Designing a nanobody against an eL8/eL30-like protein from Gemmatimonadota

A histidine stands on a helix at the binding site, with a glutamate, leucines and a proline before it and a strand just beyond. It belongs to the target, a ribosomal protein eL8/eL30/eS12/Gadd45 domain-containing protein from Gemmatimonadota. All structures and binding effects described here come from computation, not from experiment.

The target sequence is MIGMDAAQQRKLVGLIGLGVRGRGAIIGVQQVREAARRGKLHLAIAAPDASSNSLEKVLPLLHARGITVVAGPSAVELGSAAGREATAVIGIVDKGLAKGIRALSLGPMPDTRRDGEELG

The starting nanobody is QVQLVESGGGLVQSGDSLRLSCTASGRTYFINVMGWYRQAPGKRRELVADILTDGIANYADSVKGRFTISRDNTKDTVYLQMNSLKPEDTAVYYCNAQNVLRGKSYWGKGTQVTVSS

Predicted structure:
């Protein structure tokens, strides 16, 4: 599973907006944590430029609950998709929406990262 | 930082099964994808299978129906069950883990799988 191209990101932003208007998506670290604890969360979208502090408040819980996190656009764009200011994370509580976002975000791409990918 | 340790490789005969394991340690909650790649002599490294945190898996066409990937998030371990092995499955198998948010990829040292005729 790899990141999205620009067209896929535009579709993602659109799906997030629909989710927020239809109450199938929730916004922000605290709300996502609460939904995860209640077993309502099917997927999360995190901004790649979110601070480690913000992500560390939410990612361990999502990992323990087996909730997939996909990379979204920047925090500013993610917030804008939801009609909000910059946002580190959005949670998807609607199963159909989560399925649509997974289908958009997930796809095997040949992994050509060899030799030069020895990062810590 | 994440470290990966593979186990389970070996020499087997055509038709046999093997099970590979890979355990991640460190800041594993940033890992979104874990999986297995393989590289045979003189060939490019290729994806064998990968699996998301929620268990959704993807397979190379050459292994579908024969290989099964699974993960245990409580142990941060991924498994590859390899059934009906063929000589063309002979390769070094590498565990891979990805932090897609930071664009980082981590690799194990690899474990040799050799399938004789």
């Amino acid at each position: 599973m790899i990141g999205m191209d620009a067209a896929q990101q535009r579709k993602l932003v659109g799906l997030i907006g629909l989710g927020v208007r239809g109450r199938g998506a929730i916004i922000g670290v605290q709300q996502v944590r609460e939904a995860a604890r209640r077993g309502k969360l099917h997927l999360a979208i995190a901004a790649p430029d979110a601070s480690s502090n913000s992500l560390e408040k939410v990612l361990p819980l999502l990992h323990a609950r087996g909730i997939t996190v996909v990379a979204g656009p920047s925090a500013v764009e993610l917030g804008s998709a939801a009609g909000r200011e910059a946002t580190a994370v959005i949670g998807i509580v609607d199963k159909g929406l989560a399925k649509g976002i997974r289908a958009l975000s997930l796809g095997p791409m040949p992994d050509t990262r060899r030799d030069g990918e020895e990062l810590g | 930082q994440v470290q990966l340790v593979e186990s389970g490789g070996g020499l087997v005969q055509s038709g046999d099964s093997l099970r590979l394991s890979c355990t991640a340690s460190g800041r594993t909650y940033f890992i979104n994808v874990m999986g297995w790649y393989r590289q045979a002599p003189g060939k490019r490294r290729e994806l064998v299978a990968d699996i998301l945190t929620d268990g959704i898996a993807n397979y190379a066409d050459s292994v579908k129906g024969r290989f099964t990937i699974s993960r245990d998030n409580t142990k941060d371990t991924v498994y590859l069950q390899m059934n009906s092995l063929k000589p063309e499955d002979t390769a070094v198998y590498y565990c891979n883990a990805q932090n897609v948010l930071r664009g980082k990829s981590y690799w194990g040292k690899g474990t040799q799988v050799t399938v004789s005729s």

Numbering runs sequentially along each chain and follows no antibody scheme. The nanobody's CDR1 lies along the helix bearing the target's E56 and H63, CDR2 meets the strand at T68, and CDR3 reaches toward A46 and P48. Each round mutates the parent, the best design so far.

Round 1 combines Y29T, F30Y, I31D and R102I. The binder's Y29 and F30 cover the target helix, I31 grazes H63, and the binder's R102 hydrogen-bonds to the backbone of target P48 and A50. The set is predicted to weaken binding greatly. No reliable pose emerges, so the loss cannot be traced to any one mutation.

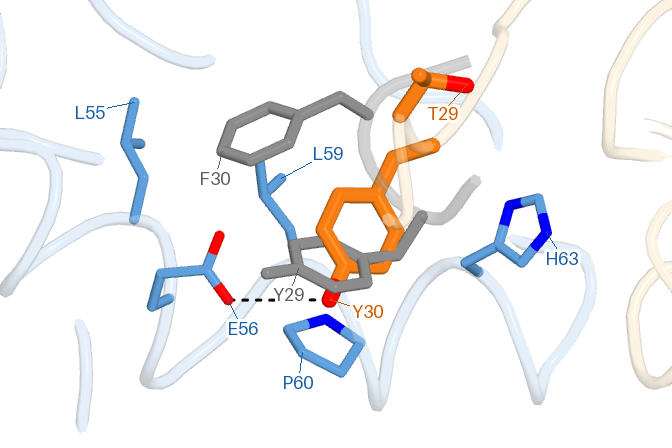
F30Y and Y29T are shown with target L55, E56, L59, P60 and H63, with old side chains gray, new ones orange and target residues blue. Throughout, dashed lines are the polar contacts of just the one model drawn; the discussion ignores those that don't recur across predictions.

Round 2 makes R27Y, Y29T, T53V and L101T. In the parent, R27 forms a salt bridge with target E56, Y29 lies on the same helix, T53 meets G66 and I67, and L101 rests against A46, L55 and A71. Carrying these mutations, the binder is severely impaired in modelled binding. Its placement is uncertain, perhaps because a charge pair and two large hydrophobic side chains go at once.

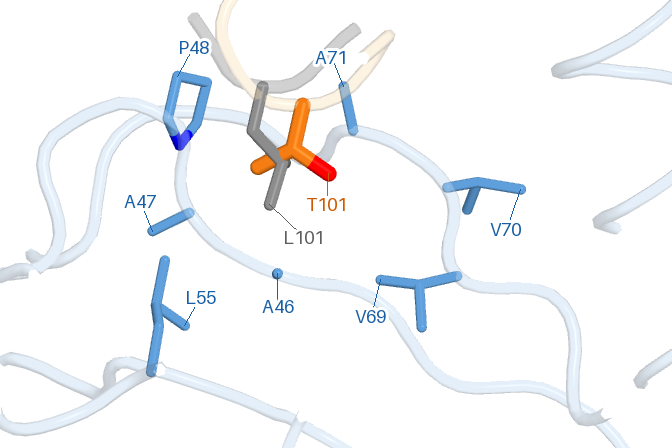
L101T is shown with target A46, L55, V69 and A71.

Round 3 introduces L52T, T53L, Q98K and R102K. The binder's L52 brushes target T68 and L106, T53 sits against G66 and I67, Q98 has no lasting partner, and R102 bonds to the target backbone. The predicted effect on binding is unfavorable. In a shifted pose, L53 meets H63 and G66, while K102 holds nothing steadily. Lysine keeps the charge but may not replace arginine's spread of hydrogen-bond donors.

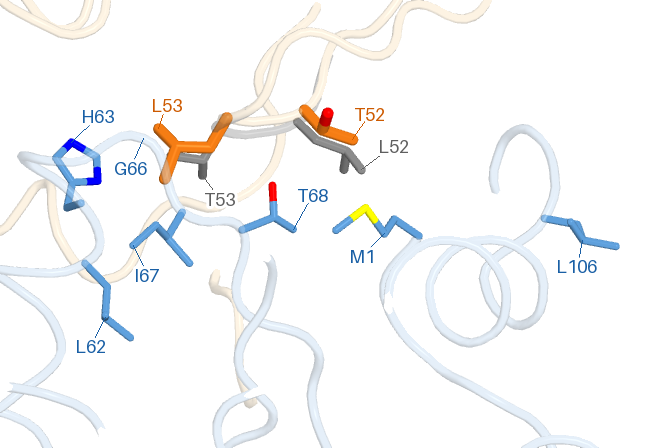
T53L and L52T are shown with target H63, G66, I67 and T68.

Round 4 tests V100T, at a CDR3 valine that lightly touches target M1, V69 and A71. Following this mutation, the modelled complex is about equally stable, and the parent stays. T100 rests on M1, and the binder's L101 adds contact with P48. Threonine's valine-like shape probably explains the tolerance.

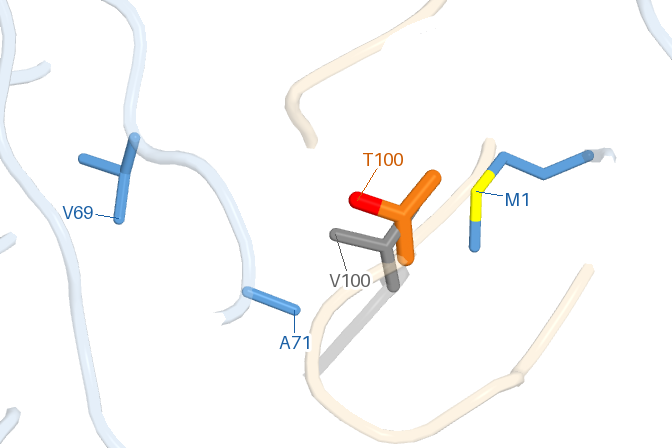
V100T is shown with target M1, V69 and A71.

Round 5 brings I31V, N58T, L101Q and S105N. Only L101 is firmly engaged, against target A46, L55 and A71; I31 skims H63, S105 skims R113 and E117, and N58 is free. Compared with the parent, this binder shows a large loss of predicted affinity and has no dependable pose. A polar amide on a nonpolar patch is a plausible cause, though not an isolated one.

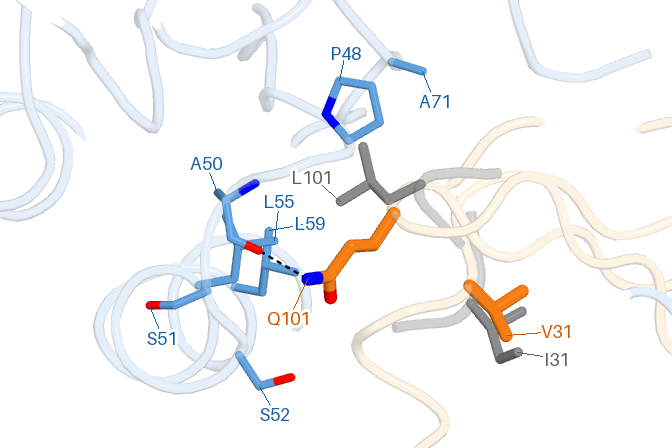
L101Q and I31V are shown with target P48, L55, L59 and A71.

Round 6 makes R27K, N32F, T53S and V100F. The binder's R27 pairs with target E56, N32 hydrogen-bonds to the V69 backbone, T53 meets G66 and I67, and V100 makes only glancing contact. Together they are predicted to weaken binding. K27 keeps the salt bridge and F100 spreads over A46 and V69 to A71, but the pose shifts. F32 touches V69 without bonding, and the binder's D54 loses its backbone hydrogen bond to T68. The added packing apparently does not repay these polar losses.

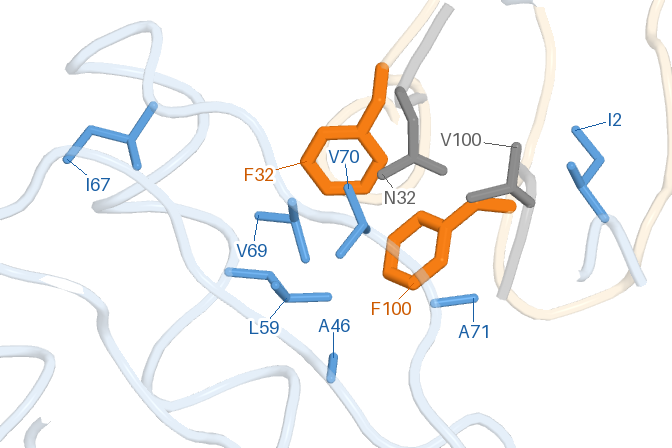
V100F and N32F are shown with target A46, V69, V70 and A71.

Round 7 combines T28P, V33F, S105A and Y106T. The binder's T28 grazes target H63, S105 grazes R113 and E117, and V33 and Y106 have no regular partners. With these changes, the binder is impaired in predicted binding. F33 reaches target L106, but the pose moves, the binder's R102 loses its backbone partners, and I56 leaves the target's R102. Peripheral changes can seemingly disturb contacts elsewhere.

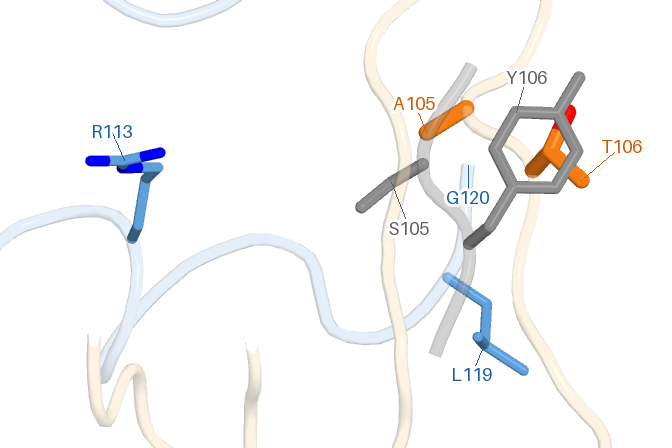
S105A and Y106T are shown with target R113, L119 and G120.

Round 8 tests Y29P alone. The tyrosine hydrogen-bonds to target E56 and lies across E56, L59, P60 and H63. The computed effect on binding is strongly unfavorable, and no credible pose is found. Proline removes the broad ring and constrains the backbone, which may also distort CDR1.

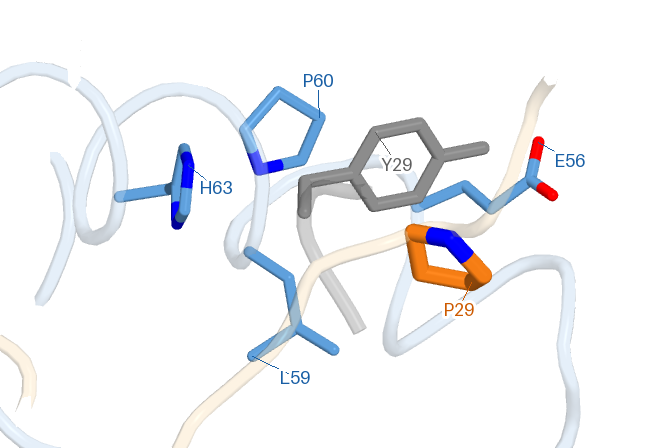
Y29P, laid onto the parent's pose, is shown with target E56, L59, P60 and H63.

Round 9 replaces the same helix-covering tyrosine through Y29N. The resulting complex is predicted to be less stable. The pose shifts and N29 retains only target P60. Together with proline, this suggests that the position needs a large, flat side chain.

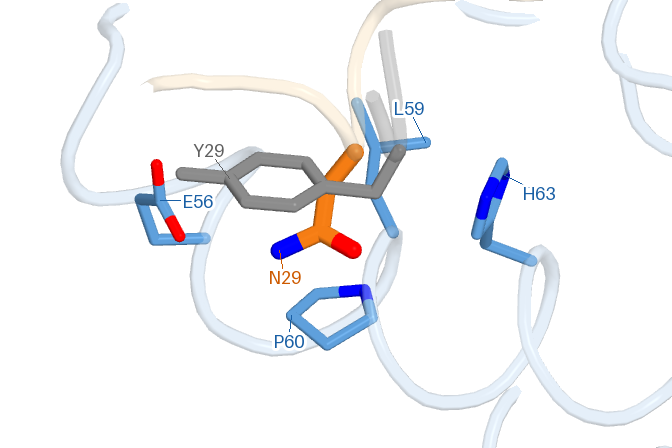
Y29N is shown with target E56, L59, P60 and H63.

Round 10 isolates L101Q, replacing the leucine against target A46, L55 and A71. Relative to the parent, the binder shows a loss of predicted affinity. In a shifted pose, Q101 leaves that patch and hydrogen-bonds to the P48 backbone. The bond appears to be worth less than the buried leucine.

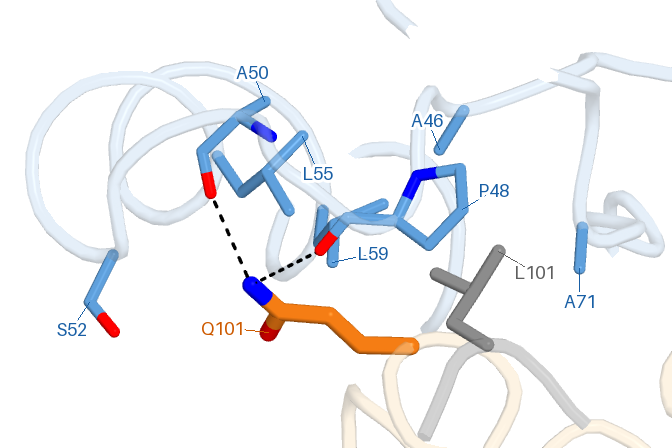
L101Q is shown with target A46, P48, L55 and A71.

Round 11 makes L52A, shortening a CDR2 leucine that only brushes target T68 and L106. The mutation is predicted to strengthen binding, and this design becomes the parent. The pose adjusts, A52 lightly touches target T68 and R102, and the binder's T53 loses its close contact with I67. The contacts do not explain the gain, although less bulk may let the loop settle.

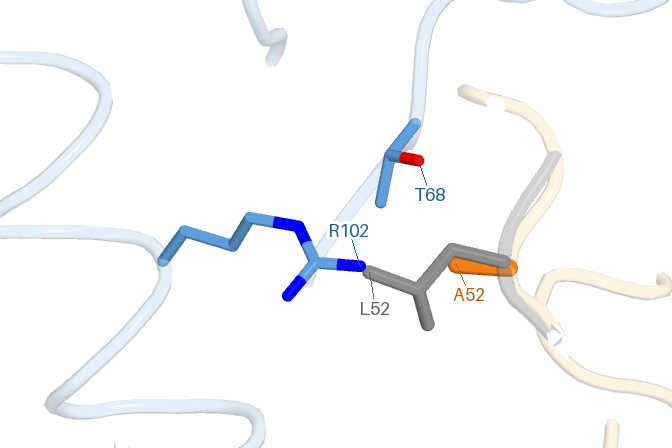
L52A is shown with target T68 and R102, with the old binder laid onto the new pose.

Round 12 adds T53A, I56N, V100A and R102F. In the new parent, T53 skims the target around G66, I56 leans on the target's R102, V100 meets V70, and the binder's R102 bonds to the P48 backbone. Carrying all four, the binder is greatly impaired in computed binding. No pose is trustworthy, and the lost packing and hydrogen bonding may both contribute.

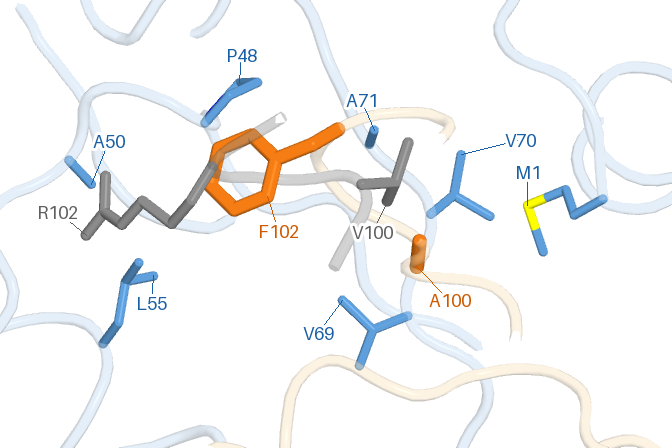
V100A and R102F are shown with target P48, A50, V70 and A71.

Round 13 tests V33I, at a valine with no persistent target contact. The predicted effect is essentially neutral, so the parent is kept. I33 just reaches target L106, while the binder's T53 regains I67 and L101 meets P48, evidently to little benefit.

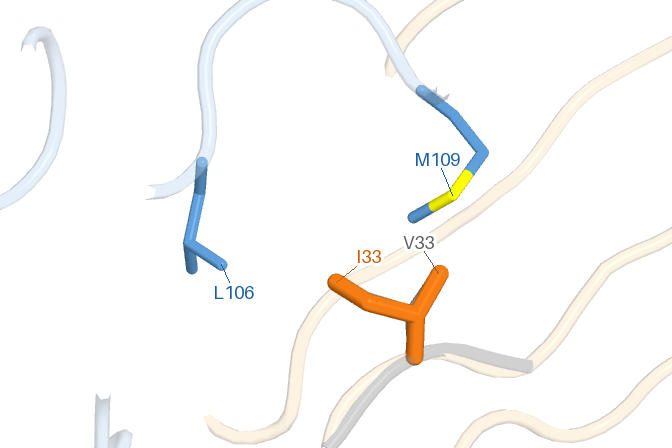
V33I is shown with target L106 and M109, with the old binder laid onto the new pose.

Round 14 makes T28W, where the threonine grazes target H63. Following this mutation, the modelled complex is less stable. W28 lies against E56, the pose shifts, and the binder's R27 loses its salt bridge to that glutamate. The indole probably crowds out the charge pair.

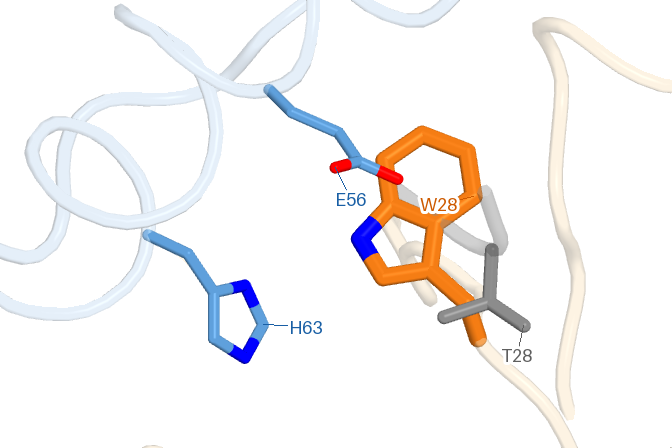
T28W is shown with target E56 and H63.

Round 15 combines Y29F, I31L, V33I and M34L. The binder's Y29 covers the helix and bonds to target E56, I31 brushes H63, and V33 and M34 have no steady partners. Compared with the parent, the binder shows a gain in predicted affinity and takes its place. F29 keeps the ring contacts without the hydrogen bond, L31 and I33 touch only lightly, and L34 remains free. The binder's T53 regains I67, and framework N73 now hydrogen-bonds with H63. The tyrosine hydroxyl thus seems dispensable, but no single mutation can take the credit.

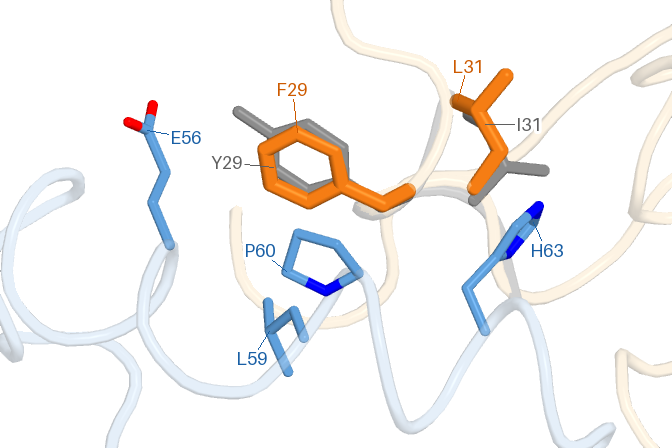
Y29F and I31L are shown with target E56, L59, P60 and H63.

Round 16 tests V100A, at a valine now lightly touching target I2, V69 and A71. It is predicted to weaken binding and is not kept. A100 no longer reaches V69, the pose shifts, and the binder's L101 loses V69 too. Since threonine was tolerated, a branched side chain here may brace its neighbor.

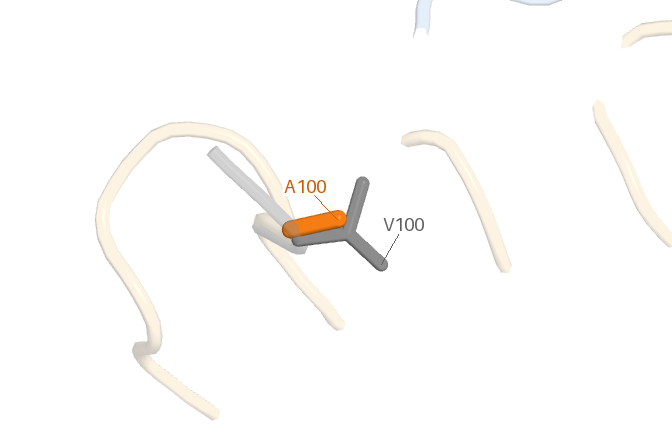
V100A is shown with the old binder laid onto the new pose, and no target residue is near enough to be drawn.

The best design comes from round 15 and carries Y29F, I31L, V33I, M34L and L52A. Its predicted binding is far better than that of the start, with moderate confidence in the modelled interface.

Its sequence is QVQLVESGGGLVQSGDSLRLSCTASGRTFFLNILGWYRQAPGKRRELVADIATDGIANYADSVKGRFTISRDNTKDTVYLQMNSLKPEDTAVYYCNAQNVLRGKSYWGKGTQVTVSS

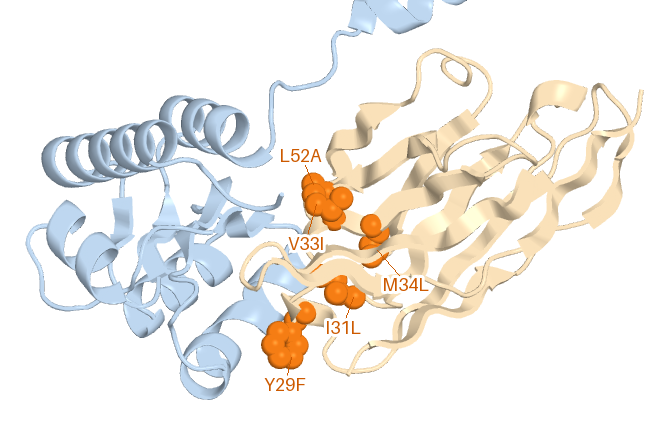
The final complex is shown with the target pale blue, the binder pale orange and the side chains that differ from the start as orange spheres.

Against this target, the predictions favor an aromatic ring at binder position 29, covering the helix from E56 to H63, and a hydrophobic leucine at 101 against the patch around A46 and A71. They also favor a small residue at 52 and a valine-sized one at 100. Other contacts persist in the best design, although their positions were not mutated singly. The binder's R27 pairs with target E56, F30 covers L55 and L59, and N73 and D76 bond to H63. Its N32 and R102 bond to target backbone, D54 bonds to T68 and pairs with the target's R102, and I56 leans on that same arginine. The predictions argue against proline or a small polar residue at binder position 29, glutamine at 101, tryptophan at 28, alanine at 100, and changing several engaged side chains at once.